# A helical minibinder against a Sparus aurata immunoglobulin V-set domain

## The starting design

The target is an immunoglobulin V-set domain-containing protein from Sparus aurata, possibly a single domain of it.

Target sequence: LTALIHELFLPLGVGCEELSPDKNEESSLEDSTVTLSYTYSKQADSNDHFFWYQQYPGKPPEFLLYISGLNVTRPAESLKSDTKFSTKLSEEKRGVILQISSAAVTDSVVYYCAVSDFNSHDTENQIR

Starting design: SPNSPRTMLATMPRMKKLLQYMKDNLSIEEMKEALKEVKKEAEKAGMMIMYEIFEDMVNYAIKKMLQ

A model of the two together, with the target as the first chain:
Amino acid sequence: LTALIHELFLPLGVGCEELSPDKNEESSLEDSTVTLSYTYSKQADSNDHFFWYQQYPGKPPEFLLYISGLNVTRPAESLKSDTKFSTKLSEEKRGVILQISSAAVTDSVVYYCAVSDFNSHDTENQIR
Amino acid sequence: SPNSPRTMLATMPRMKKLLQYMKDNLSIEEMKEALKEVKKEAEKAGMMIMYEIFEDMVNYAIKKMLQ
Repeated sequence: LTALIHELFLPLGVGCEELSPDKNEESSLEDSTVTLSYTYSKQADSNDHFFWYQQYPGKPPEFLLYISGLNVTRPAESLKSDTKFSTKLSEEKRGVILQISSAAVTDSVVYYCAVSDFNSHDTENQIR
Repeated sequence: SPNSPRTMLATMPRMKKLLQYMKDNLSIEEMKEALKEVKKEAEKAGMMIMYEIFEDMVNYAIKKMLQ
């Protein structure tokens, strides 16, 4: 037990991180709310965990929001009082949605969804 | 860097392995005590989001065990 707990947060060592991008369809709203979606290969359940990231050119990815297949959400620490970003599961839990309120040109950066399950798939969504 | 996509995605399988060990070997009370140690390690690593996720996973497992 103690060894497993101690191992849990050990660094992975030096290496290039390759987040697996997915191709997703984007939709925008005329009222400056932008909706991004990731289509999941199955109905999400308690074993499915989704992480939304934002990446500005030349900068490392920044974690935004987590959502589970049970519809439990957790924001990044820096965003706990921020309402700009929200996430939800789509109809029948077959997709994951990121909403960006009051979208501005400075939000026109890469967004992608990282998925953790036994059969993880690459995801990527962009706003430009 | 502790919240990078690579680090967070690699931590998830470790959390699933630990949860399975806890389900197979610990009482509910022991699982709750183990969460306290996981929290300490997450604080040291600067990965409190992963502790929050793991706590959710453990609480769900306990709920299913009590059904």

The binder has 67 residues and three helices. Helix 1 lies across the target's strands around F51 and also meets its N-terminal helix, L4 to L8. Helix 2 covers target I5 and F9, while helix 3 runs past target Y66, R74 and L70.

Nothing here has been measured: every structure and outcome is a computed prediction. Each trial alters the best design so far, the incumbent, and is compared with it.

## Contacts at target L8 and L70

Trial 1 makes M15Y, and the predicted change in binding is a decrease. Both side chains rest on target L8, but with tyrosine, binder T11 and V38 lose target F9, and binder E41 loses target I5. Despite gains elsewhere, the rigid ring may crowd a spot that flexible methionine fits.

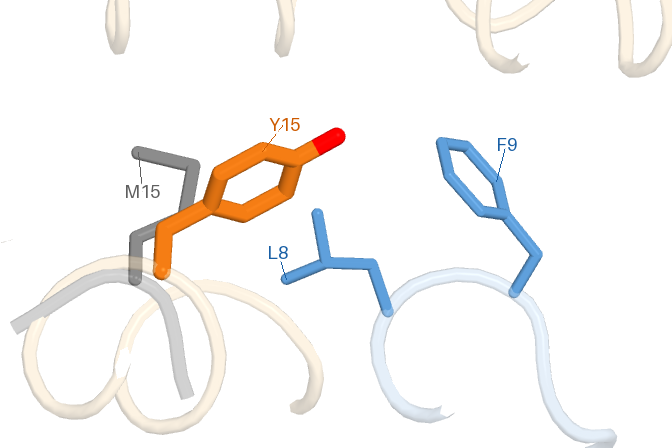
M15Y beside target L8 and F9, with the old side chain gray, the new one orange and target residues blue. These views use one predicted model apiece and draw its polar contacts as dashes; the discussion ignores those that don't recur across predictions.

In trial 2, Y60K, predicted binding is far worse than the incumbent's. The tyrosine lies against target S46 and L70, whereas the lysine variant cannot be placed reliably. A slim, charged chain is probably a poor replacement for a broad ring here.

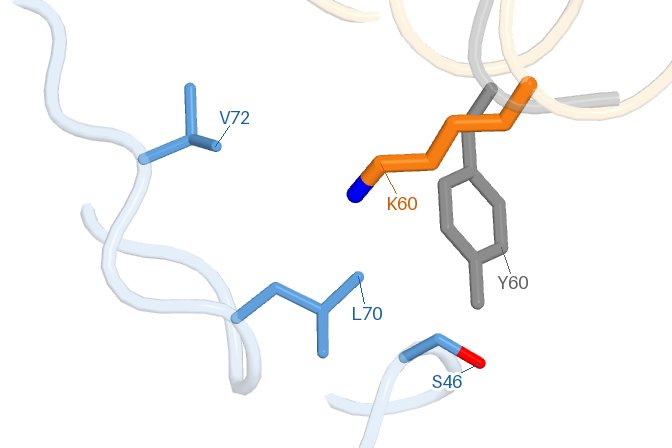
Y60K with target S46, L70 and V72.

## The N-terminal loop and helix 1

With N3F, T7N and Y51F together in trial 3, the binder is expected to grip more tightly. Binder position 3 keeps its backbone hydrogen bond to target Y53, position 7 still only grazes target L12, and position 51 makes no lasting target contact. Binder E52 gains contact with target R74, while binder T11 loses target F9. These shifts single out no cause. All three substitutions carry forward in the new incumbent.

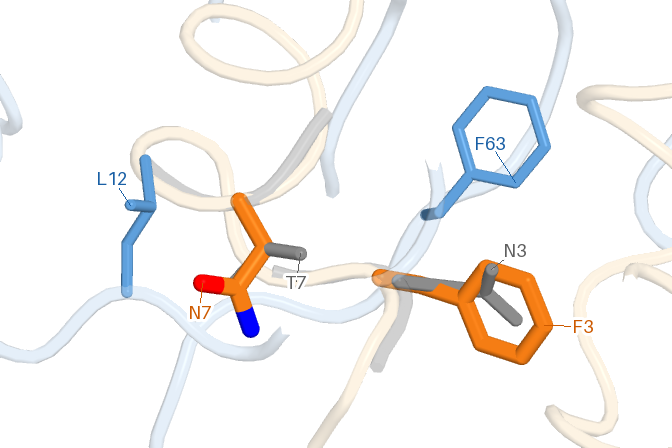
N3F and T7N with target L12 and F63.

Trial 4 reverses one of them, N7T, and the bottom line is poorer predicted binding. The faint contact with target L12 disappears. This isolates asparagine as useful in this background, although so light a touch hardly explains why.

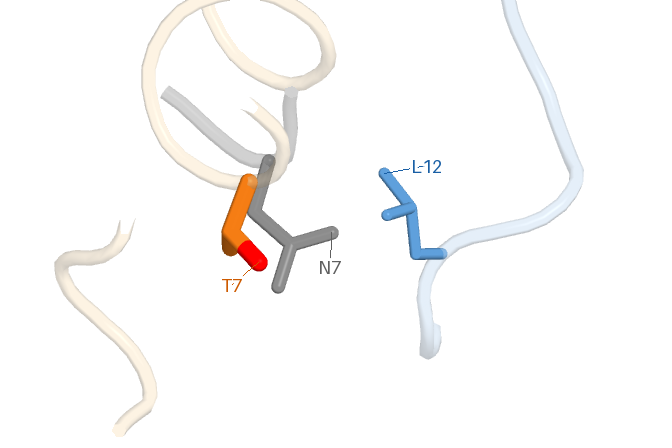
N7T beside target L12.

Trial 5 combines M12Q, K16P and E41V, for a large predicted decrease in binding. In the incumbent, binder M12 sits on target H49, F51, S116 and F118, binder K16 on F118, and binder E41 on I5 and F9. The variant has no dependable docking. A more polar residue against aromatics and a new proline within a helix are both plausible causes.

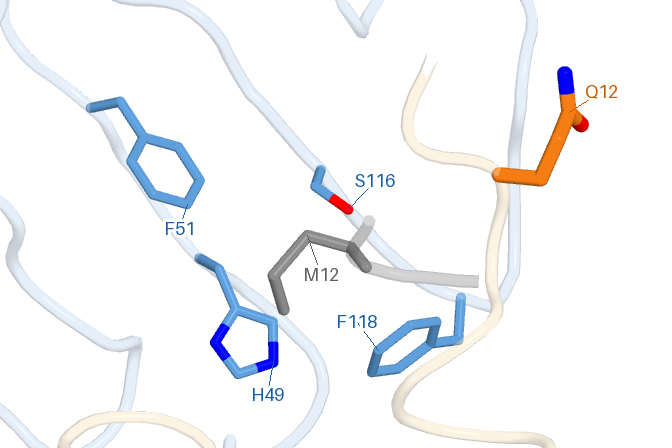
M12Q with target H49, F51, S116 and F118, the variant overlaid on the earlier design's pose.

After P5L in trial 6, computed binding falls far below the incumbent's. Proline nestles among target Y53, P61 and Y112, while leucine keeps only Y53. Binder L9 also loses target A114 and S116. The compact ring seems to seat the start of helix 1 in a way that leucine cannot.

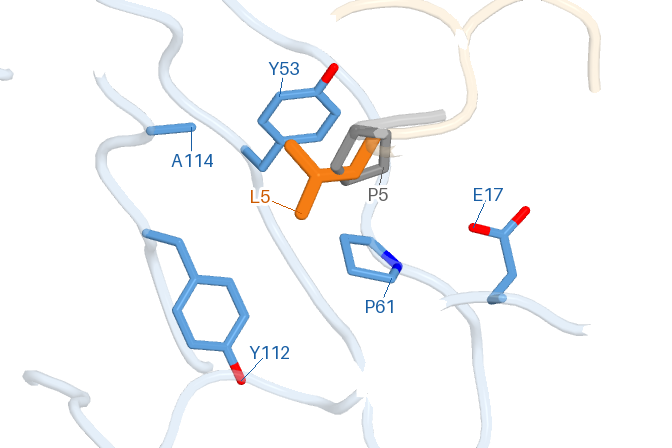
P5L with target Y53, P61, Y112 and A114.

## The target's strands and N-terminal segment

Once trial 7 makes D56Y, the modelled grip loosens. Aspartate forms a salt bridge with target R74, which tyrosine trades for packing on target L70 and V72. Binder E52 takes up a bridge to R74, but binder I53 loses target F51. The added nonpolar contact apparently does not repay these losses.

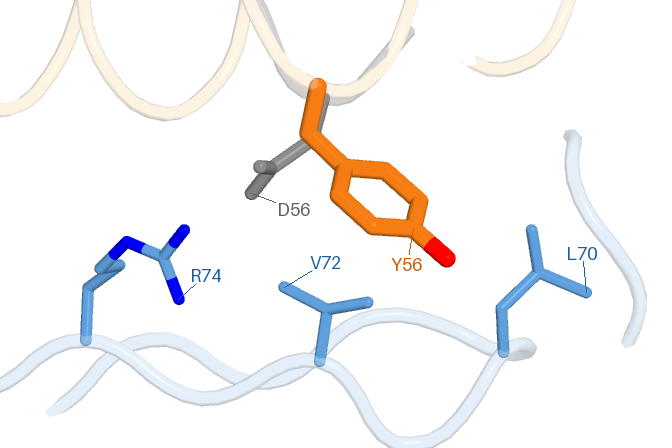
D56Y with target L70, V72 and R74.

The bottom line on A10I, trial 8, is much poorer predicted binding. Alanine sits against target L12, and with isoleucine the model settles on no trustworthy complex. There is probably too little room for a branched side chain, which also suits a helix less well.

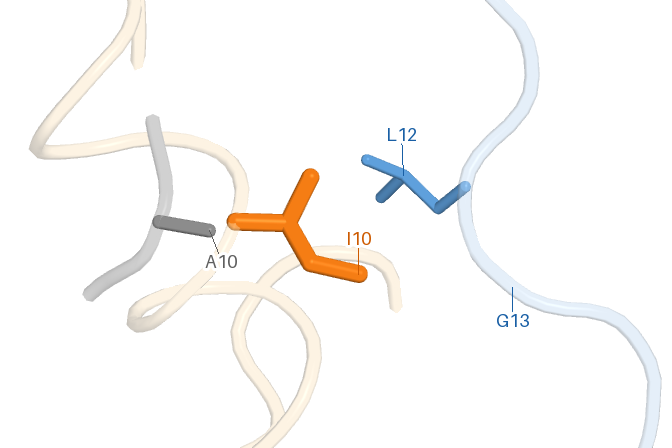
A10I with target L12 and G13.

For L18D, E37K and D56N in trial 9, predicted binding drops steeply. Binder L18 normally covers target L4 and I5, binder E37 brushes I5, and binder D56 pairs with target R74. The variant's position is uncertain. Putting charge on a greasy patch and neutralizing a salt bridge could each hurt, but the trial cannot separate the three changes.

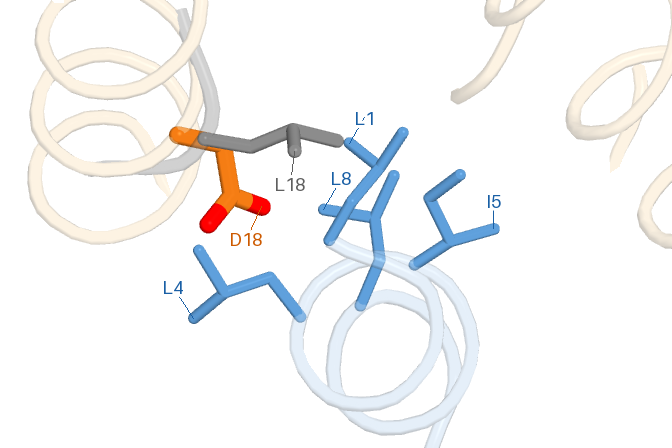
L18D with target L1, L4, I5 and L8, the variant superimposed on the earlier design's pose.

Binding after M8W, trial 10, is predicted to be far worse than the incumbent's. Methionine fits against target F51 and F63, whereas tryptophan yields no convincing arrangement. The site likely needs a chain that bends around the rings, and the indole may simply be too large.

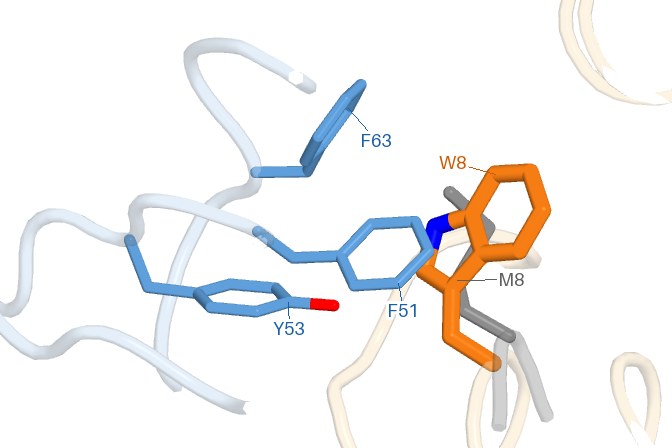
M8W with target F51, Y53 and F63.

With P5D, R14P and E52Q in trial 11, the expected grip is far looser. Binder P5 fills the site at target Y53, binder R14 hydrogen-bonds to the backbone of target E7, L8 and L10, and binder E52 bridges to target K80. No reliable complex emerges. Proline cannot supply arginine's hydrogen bonds and may distort the helix, though any of the three could contribute.

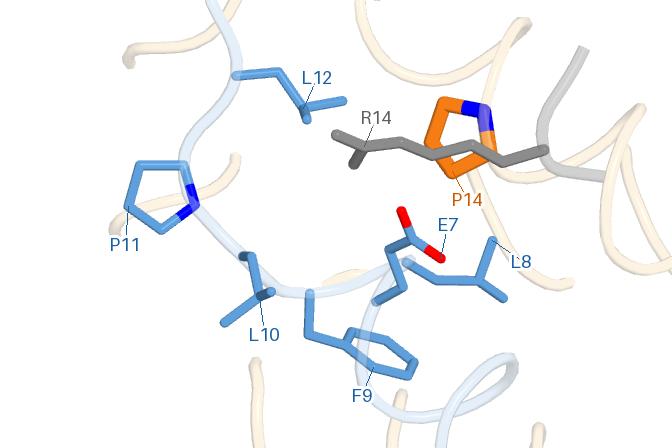
R14P with the target stretch from E7 to L12.

Trial 12 brings A10K, E37M and I53L, and the upshot is much poorer computed binding. The original residues touch target L12, I5, and F51 with Y66, respectively; the variant's placement is unresolved. Crowding at binder position 10 would agree with A10I, but it is not isolated here.

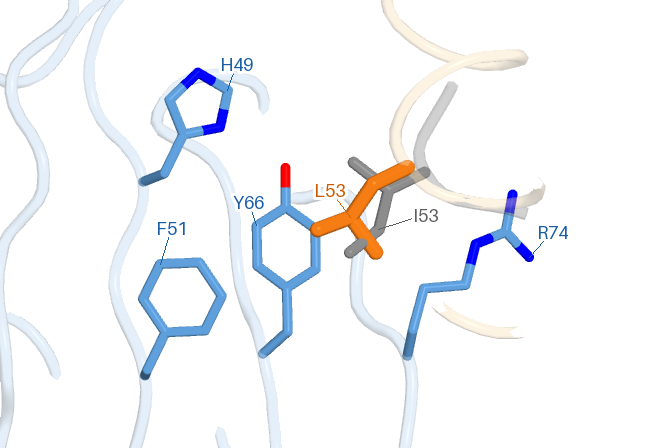
I53L with target H49, F51, Y66 and R74.

In trial 13, L9M, A10I and Y21K give a large predicted decrease. Binder L9 normally meets target F51, A114 and S116, binder A10 meets L12, and binder Y21 meets L1 and L4. The model finds no secure binding mode. A10I does this alone, so little can be concluded about the other two.

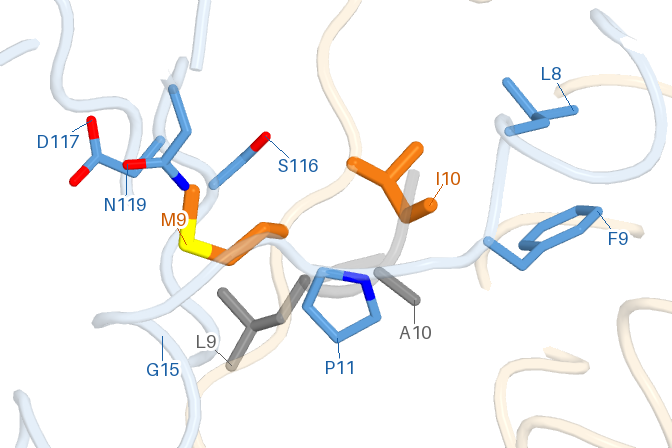
L9M and A10I with target residues including L8, F9, P11 and S116.

## Around target F9, L12 and H121

After M47L in trial 14, predicted binding is on par with the incumbent's. Both residues pack against target F9, suggesting that this binder loop position accepts either medium-sized hydrophobic chain. The incumbent keeps its methionine.

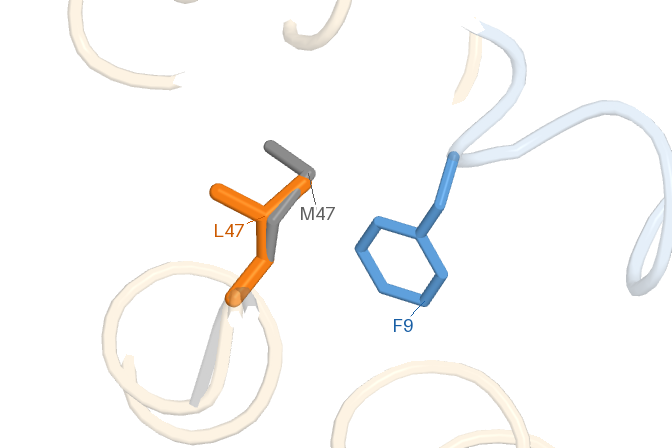
M47L beside target F9.

With N7G in trial 15, the binder is expected to hold on far more loosely. Glycine skims target L12 much as asparagine does. Binder K17 gains a salt bridge to target E7, and binder I53 loses target F51. As with threonine, the local contacts explain little; an effect on the conformation of helix 1 is possible.

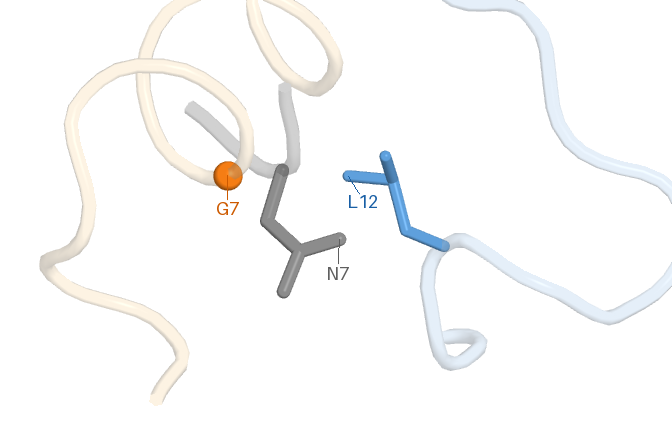
N7G beside target L12.

The bottom line on P13K, trial 16, is improved predicted binding. Proline has no persistent target contact, while lysine hydrogen-bonds to the backbone of target H121. Binder R6 gains target C16, binder T11 regains target F9, and binder K16 trades packing on target F118 for a hydrogen bond to the target N47 backbone. Binder E52 loses its bridge to target K80. The new reach and the removal of a mid-helix proline may both help. K13 carries forward in the new incumbent.

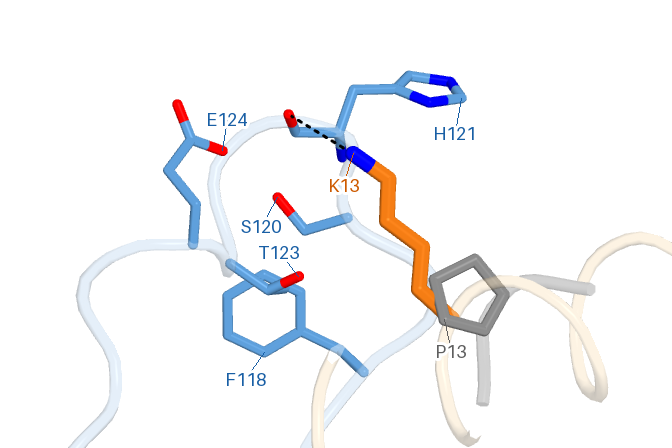
P13K with target F118, S120, H121, T123 and E124.

For L9R, E41L and I49L in trial 17, predicted binding decreases. Binder L9 by now packs on target A114, S116, Q126 and I127, and arginine holds none of these steadily. Binder position 41 keeps target I5, H6 and F9, and position 49 keeps F63 and R74. Binder K16 also loses a hydrogen bond to target S116. L9R is the likeliest cause, though it is not tested alone.

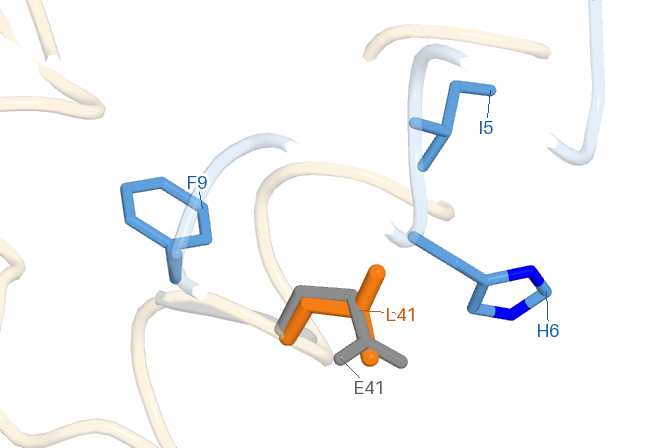
E41L with target I5, H6 and F9.

After F3V, R14Y and I53L in trial 18, modelled binding is far worse than the incumbent's. Binder V3 and L53 keep their predecessors' contacts and add target F63 and R74, respectively. Binder Y14 hydrogen-bonds to target E7 and the L4 backbone, but gives up arginine's bonds to the backbone of E7, L8 and L10. Binder R6, T11 and L18 also lose target L12, F9 and I5, respectively. Losing the arginine is a plausible but unproven cause.

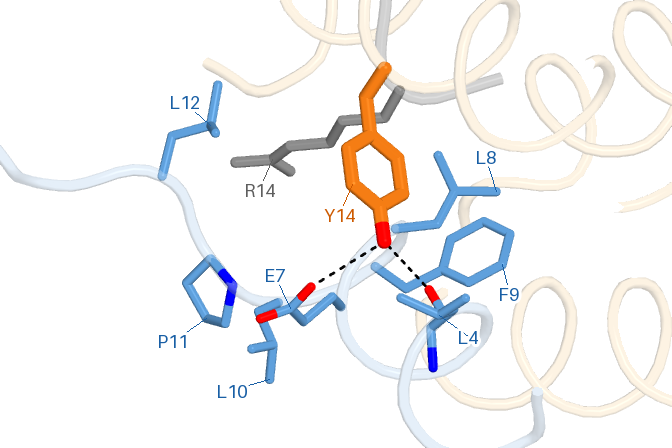
R14Y with target L4 and the stretch from E7 to L12.

## What this target wants

The best design comes from trial 16. It carries N3F, T7N, P13K and Y51F, and is predicted to bind far better than the start, with a confidently modelled interface.

Final design: SPFSPRNMLATMKRMKKLLQYMKDNLSIEEMKEALKEVKKEAEKAGMMIMFEIFEDMVNYAIKKMLQ

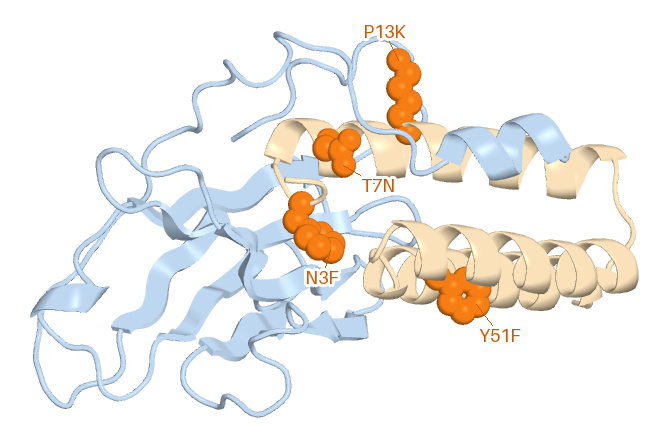
The final complex, with the target pale blue, the binder pale orange and side chains that differ from the start as orange spheres.

The predictions favor close-fitting nonpolar residues along helix 1: proline at 5 against target Y53, P61 and Y112, methionine at 8 against F51 and F63, alanine at 10 against L12, and methionine at 15 against L8. On helix 3, they favor tyrosine at 60 against target L70. Binder position 47 accepts methionine or leucine against target F9.

Among polar residues, they favor lysine at 13 reaching the target H121 backbone, aspartate at 56 pairing with target R74, and asparagine over threonine or glycine at 7. Binder L9, M12, R14 and L18 also look worth keeping, although they are changed only in combinations.

The predictions argue against extra bulk at binder positions 5, 8, 10 and 15 and, less directly, against new helical prolines, charge on the target's hydrophobic patches, and giving up R14's hydrogen bonds to the target backbone.